# Designing a minibinder for a cupin domain-containing protein

The target is a cupin domain-containing protein from the Terrabacteria group.

Target sequence: MEIEREGQPATLGTGHAAVRFSNPTTGGDVMPTIRAEFHRLRAGAVSEPRREVGSSVWQVFAGSGSVSISGIKHLLDRGDLFVVPSWAEYQLTSGDGLDLFRFSDAPIFEALGLYRIEVGR

Starting binder: HHNFFEEQFRKMMPIAIKLMLESQISYMRYALEKDEEGEDIKFTEEDLQEMIDLYNEFMKLIDENPNPSFEELEEILRKYKDIIMKMI

Every structure and binding outcome here is a computed prediction, not a laboratory measurement.

## Step 1: K81L

Q: Binder K81, on helix 3, rests against target T33 and I108. How does leucine compare?

A: It is predicted to impair binding relative to the starting design, which remains the baseline (the best design so far). The variant cannot be placed reliably on the target. Lysine's long reach or its charge may matter here.

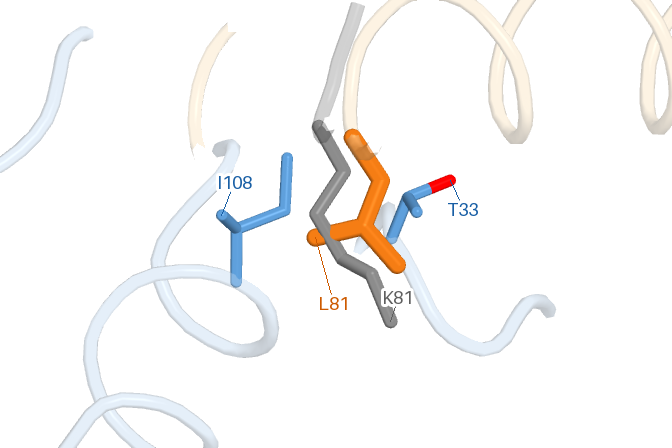
K81L beside target T33 and I108, with the old side chain gray, the new one orange and target residues blue. In every panel, a dashed line is a polar contact in that particular model; some don't hold up in repeat predictions, and the text doesn't count them.

## Step 2: E74L

Q: Binder E74, on helix 3, grazes target loop residues M31 and P32. What happens with leucine?

A: The calculation disfavors it, and the baseline stays. No dependable complex emerges. Such light contacts explain little, though a charged residue may suit the rim of the interface.

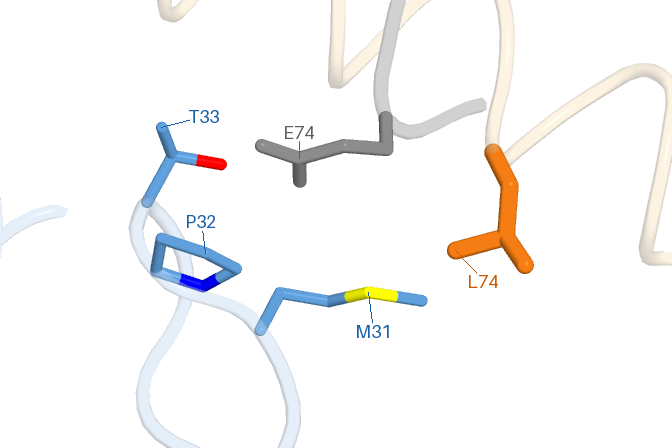
E74L with target M31, P32 and T33.

## Step 3: F9D + M20V

Q: On binder helix 1, F9 meets target I3, V30, A36 and F103, while M20 meets target I34, V57, F103 and S104. What do aspartate and valine do?

A: Together they are predicted to impair binding and are dropped. The binder's placement becomes uncertain. Burying a charge among nonpolar groups could be costly, as could shortening residue 20, but the effects cannot be separated.

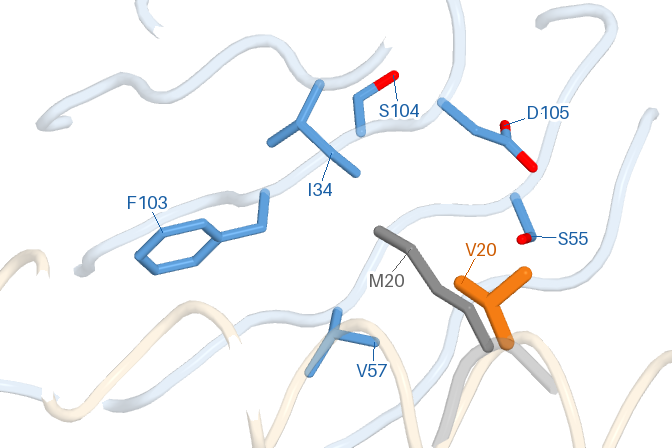
M20V, overlaid on the earlier pose, with target I34, S55, V57, F103, S104 and D105.

## Step 4: F9N + E74A

Q: Binder F9 occupies the nonpolar patch around target A36 and F103, and binder E74 skims target M31 and P32. How do asparagine and alanine fare?

A: The pair is disfavored by the calculation and set aside. There is no trustworthy pose. A polar amide probably suits that patch poorly, although removing the glutamate may also contribute.

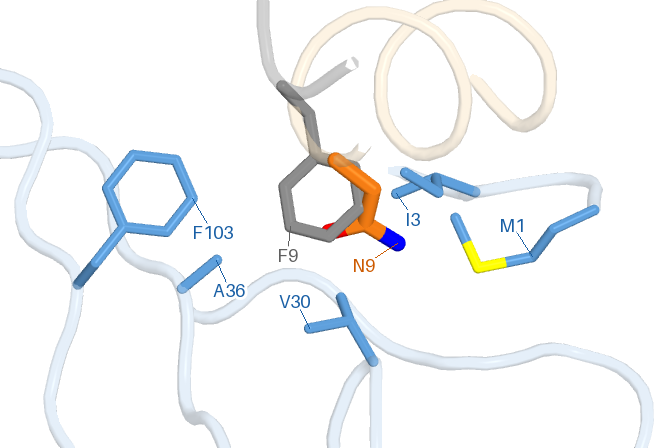
F9N, overlaid on the earlier pose, with target M1, I3, V30, A36 and F103.

## Step 5: I88L

Q: The binder's last residue, I88, lies against target L112 and L114. Does its isomer behave differently?

A: Predicted binding is about the same, so I88 stays. Leucine reaches the same partners, suggesting that the flexible chain end accommodates either shape.

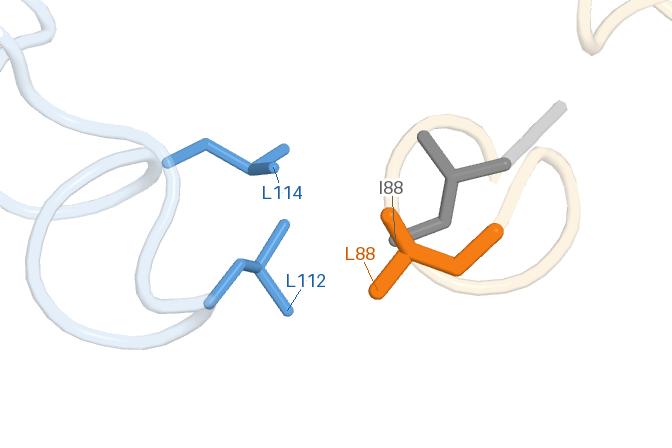
I88L with target L112 and L114.

## Step 6: F70W

Q: Binder F70, on helix 3, contacts target M1, I3 and M31. What does a larger ring do?

A: The calculation shows no real preference, and the baseline is unchanged. Tryptophan meets the same loop residues, so its extra bulk seems to find nothing more to hold.

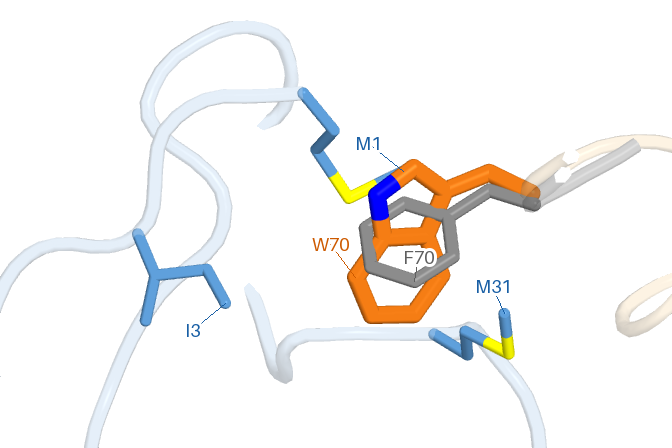
F70W with target M1, I3 and M31.

## Step 7: M20S

Q: Binder M20 spans target I34, V57, F103 and S104. What follows from serine?

A: This change is predicted to impair binding and is discarded. The complex can no longer be modelled with confidence. A small polar side chain probably leaves this largely hydrophobic surface uncovered.

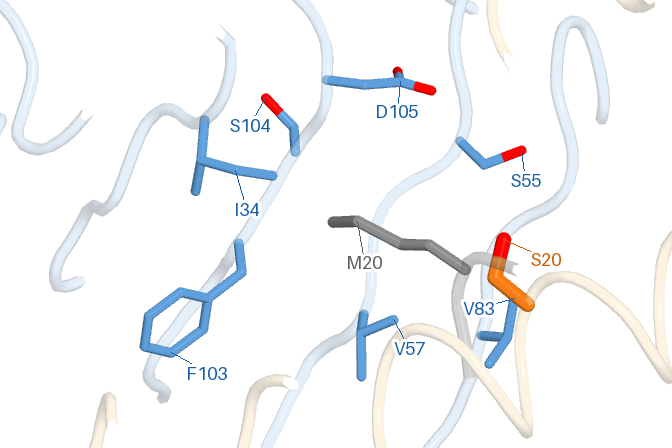
M20S with target I34, S55, V57, V83, F103, S104 and D105.

## Step 8: E6D + I15F

Q: On binder helix 1, E6 brushes target M1, E2 and I3, and I15 brushes target L81. How are aspartate and phenylalanine received?

A: The calculation disfavors the combination, so neither is kept. No reliable pose is found. Aspartate forms helices less readily and phenylalanine might crowd its neighbors, but the faint original contacts do not identify a cause.

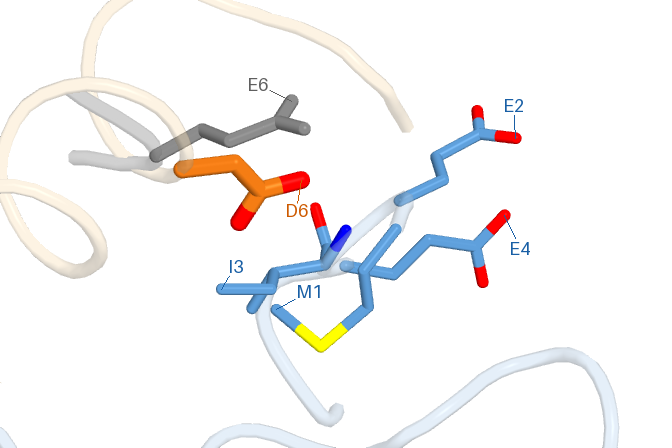
E6D, overlaid on the earlier pose, with target M1, E2, I3 and E4.

## Step 9: F4H

Q: Binder F4, early in helix 1, leans on F61 in a target strand. How does histidine compare?

A: Histidine is predicted to impair binding, and F4 remains. The variant has no well-defined placement. Its smaller, more polar ring is likely a poorer partner for the target's phenylalanine.

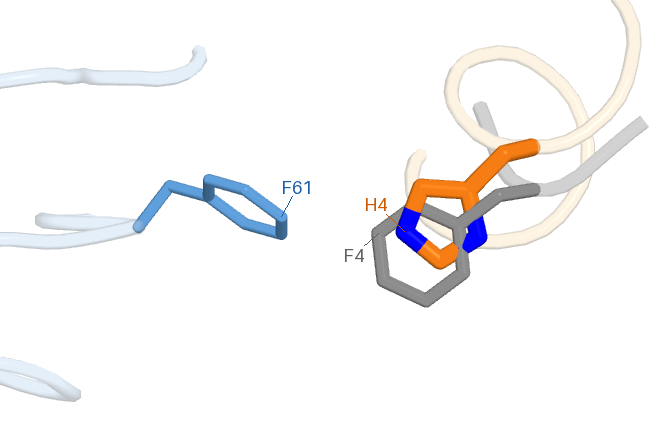
F4H, overlaid on the earlier pose, with target F61.

## Step 10: I84L

Q: Binder I84, on helix 3, contacts F109 in a target helix. What does moving the side chain's branch point do?

A: The change is predicted to improve binding and enters the baseline. L84 lies against neighboring target I108 in this model. Leucine may fit between the helices more comfortably, and it generally favors helical structure more than isoleucine does.

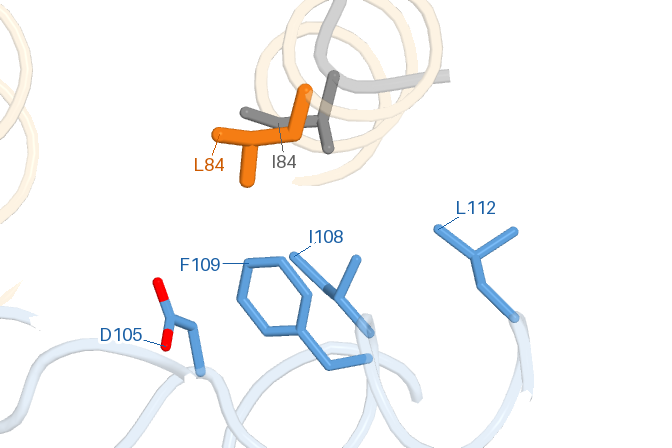
I84L with target D105, I108, F109 and L112.

## Step 11: F9M

Q: Binder F9 sits among target I3, V30, A36 and F103. What happens with methionine?

A: The calculation strongly favors it, making this the new baseline. M9 keeps target I3, A36 and F103, gives up V30, and reaches F21 and F101. A flexible nonpolar chain probably follows this surface better than a rigid ring does.

Its neighbors shift too. Binder F5 trades target F101 for F61, binder M13 picks up target V30, and target L81 passes from binder M12 to L19. Binder M20 loses target V57.

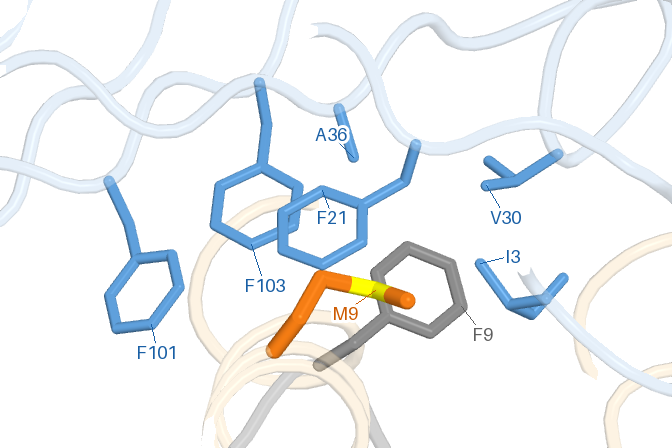
F9M with target I3, F21, V30, A36, F101 and F103.

## Step 12: E74L

Q: Binder E74 still only skirts target M31 and P32. How does leucine fare alongside binder M9 and L84?

A: It is predicted to impair binding severely and is rejected. Again no credible pose results. The contacts offer no clear reason, but the preference for glutamate holds in both backgrounds.

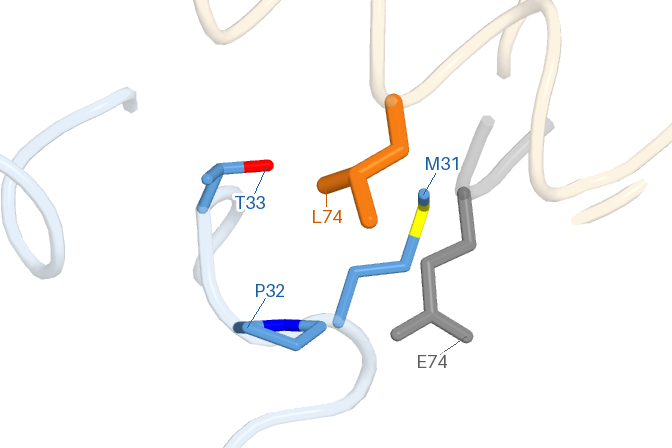
E74L with target M31, P32 and T33.

## Step 13: F5L + F70A

Q: Binder F5, on helix 1, meets target F21, F38 and F61, while binder F70 meets target I3 and M31. What comes of making both smaller?

A: The pair is favored by the calculation, and both changes join the baseline. L5 retains the same aromatic partners, A70 only grazes target M31, and binder M20 regains target V57. Less bulk may let the helices settle more closely, though neither change can be credited alone.

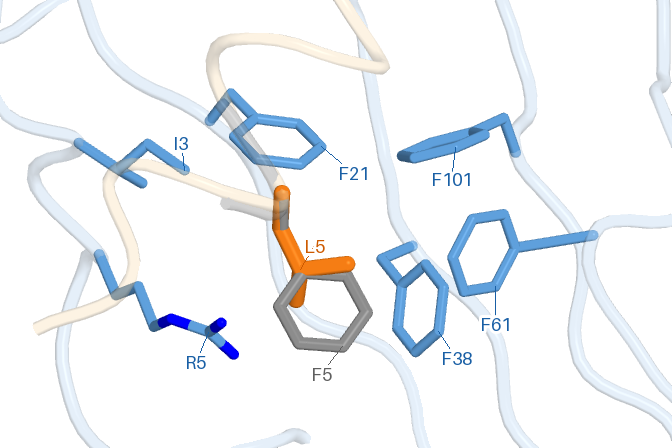
F5L with target I3, R5, F21, F38, F61 and F101.

## Step 14: L77I

Q: Binder L77, on helix 3, rests on target loop residues T33 and I34. How does isoleucine compare?

A: The calculation heavily disfavors it, so L77 stays. I77 keeps both partners, but binder L84 loses the contact it has with target F109 in the current baseline. Branching next to the backbone may disturb how helix 3 sits.

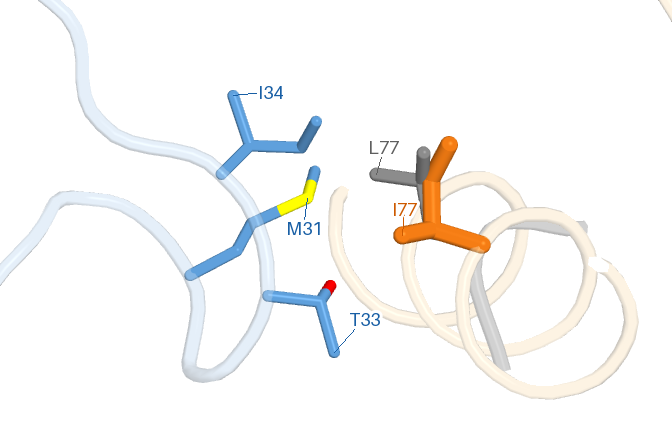
L77I with target M31, T33 and I34.

## Step 15: A70E

Q: Binder A70 makes only glancing contact with target M31. What does glutamate do here?

A: Predicted binding hardly moves, and A70 is retained. E70 lies more fully against target M31, and binder M13 gains target I34, without evident benefit. Together with F70W, this suggests a tolerant position.

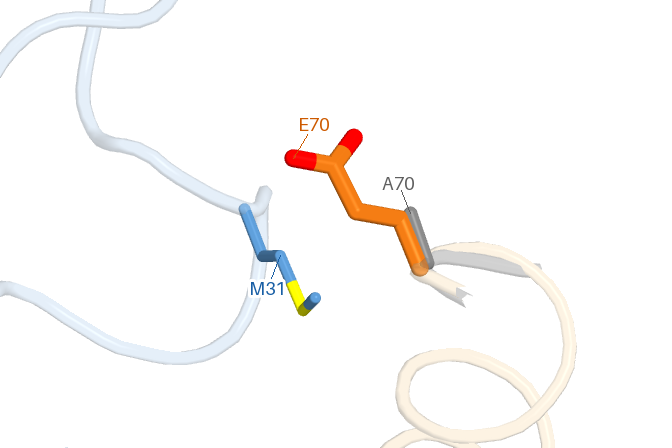
A70E with target M31.

## Step 16: K81V

Q: Binder K81 bridges target T33 and I108. What happens with valine?

A: Valine is predicted to impair binding sharply and is not adopted. V81 touches target I108 but misses T33. Binder M13 also loses target F103, and binder Y80 no longer lies against target D105. As with leucine, a shorter, uncharged side chain seems unable to replace lysine.

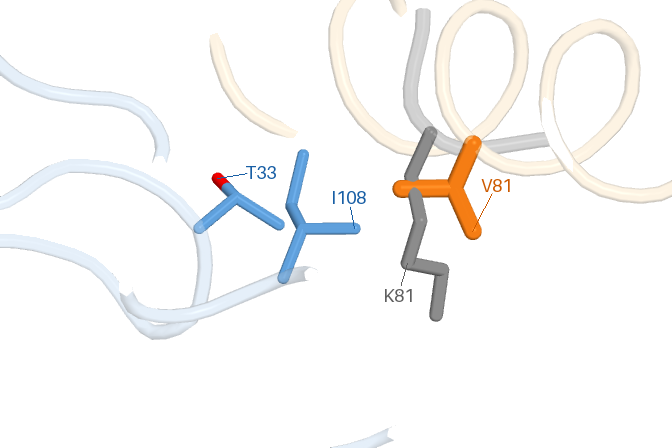
K81V with target T33 and I108.

## Step 17: H2Y + L77F

Q: Binder H2, in the opening loop, has no persistent target contact, while binder L77 meets target T33 and I34. How do tyrosine and phenylalanine fare?

A: They are strongly disfavored by the calculation, and the baseline stands. Y2 hydrogen-bonds to the backbone of target E4 and contacts target R5 and F21. F77 adds target I108, and binder I17 gains target I34. However, binder M13 loses target M31, and binder M20 loses target I34. The new contacts may come at the expense of central ones, but either change could be responsible.

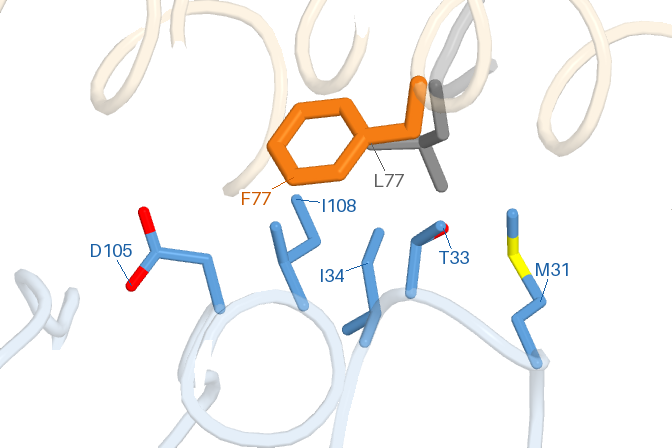
L77F with target M31, T33, I34, D105 and I108.

## Step 18: L73M

Q: Binder L73, on helix 3, contacts target M31. What difference does methionine make?

A: The calculation finds the two about equal, so L73 remains. M73 has the same partner, and either nonpolar side chain appears adequate.

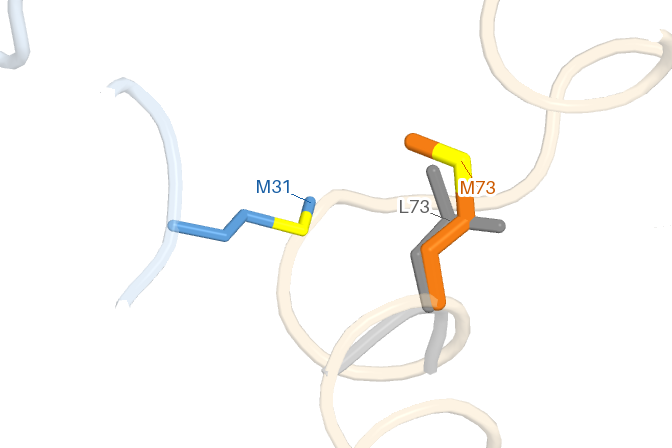
L73M with target M31.

## Step 19: A16K

Q: Binder A16, on helix 1, faces target strand residues V57 and F103. What does lysine do?

A: It is predicted to impair binding greatly and is left out. No convincing complex forms in the model. A long, charged side chain probably finds neither room nor a polar partner where the helix approaches the sheet.

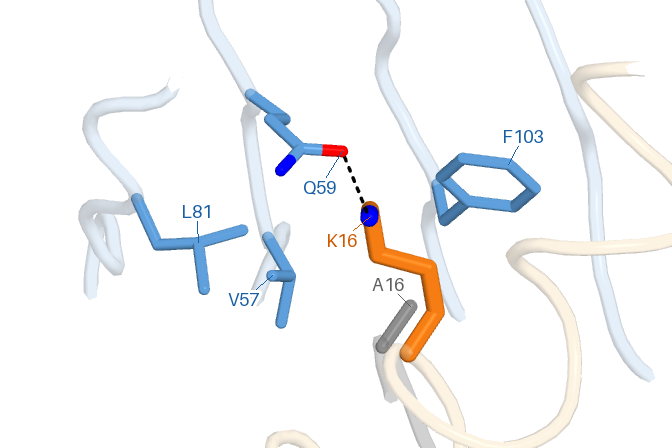
A16K with target V57, Q59, L81 and F103.

## The resulting design

The best design carries F5L + F9M + F70A + I84L. It is predicted to bind far better than the starting design, and its interface is modelled with confidence.

Final binder: HHNFLEEQMRKMMPIAIKLMLESQISYMRYALEKDEEGEDIKFTEEDLQEMIDLYNEFMKLIDENPNPSAEELEEILRKYKDILMKMI

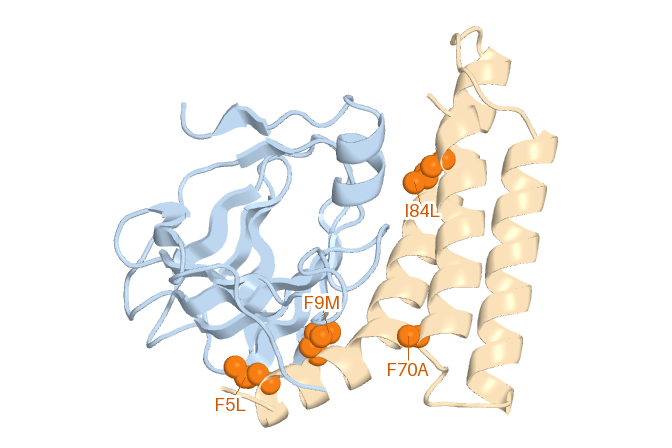
The final complex, with the target pale blue, the binder pale orange and side chains that differ from the start as orange spheres.

## What this target wants from a binder

The predictions favor a largely nonpolar helix 1 laid across the target's strands. Binder position 9 does best with flexible methionine against target F21, A36, F101 and F103. Binder F4 and L5 cover target F61, with L5 also reaching F21 and F38. Near target V57, the calculation prefers small alanine at binder position 16 and long methionine at 20. Binder Q8, M12, M13 and L19 complete this face but were never varied.

On helix 3, the predictions favor binder L77 against target T33 and I34, K81 between target T33 and I108, and L84 by target F109. Glutamate is preferred at binder position 74 despite its modest contact. Binder Y80 hydrogen-bonds to target D105, and binder M85 covers target L112, both untested. Binder positions 70, 73 and 88 tolerate the alternatives tried.

The predictions argue against polar or charged replacements at binder positions 4, 16 and 20, and probably 9, where they were tried only alongside other changes. They also disfavor isoleucine at 77, leucine at 74, and leucine or valine at 81. A good fit at the central positions appears to matter more than extra contacts at the edges.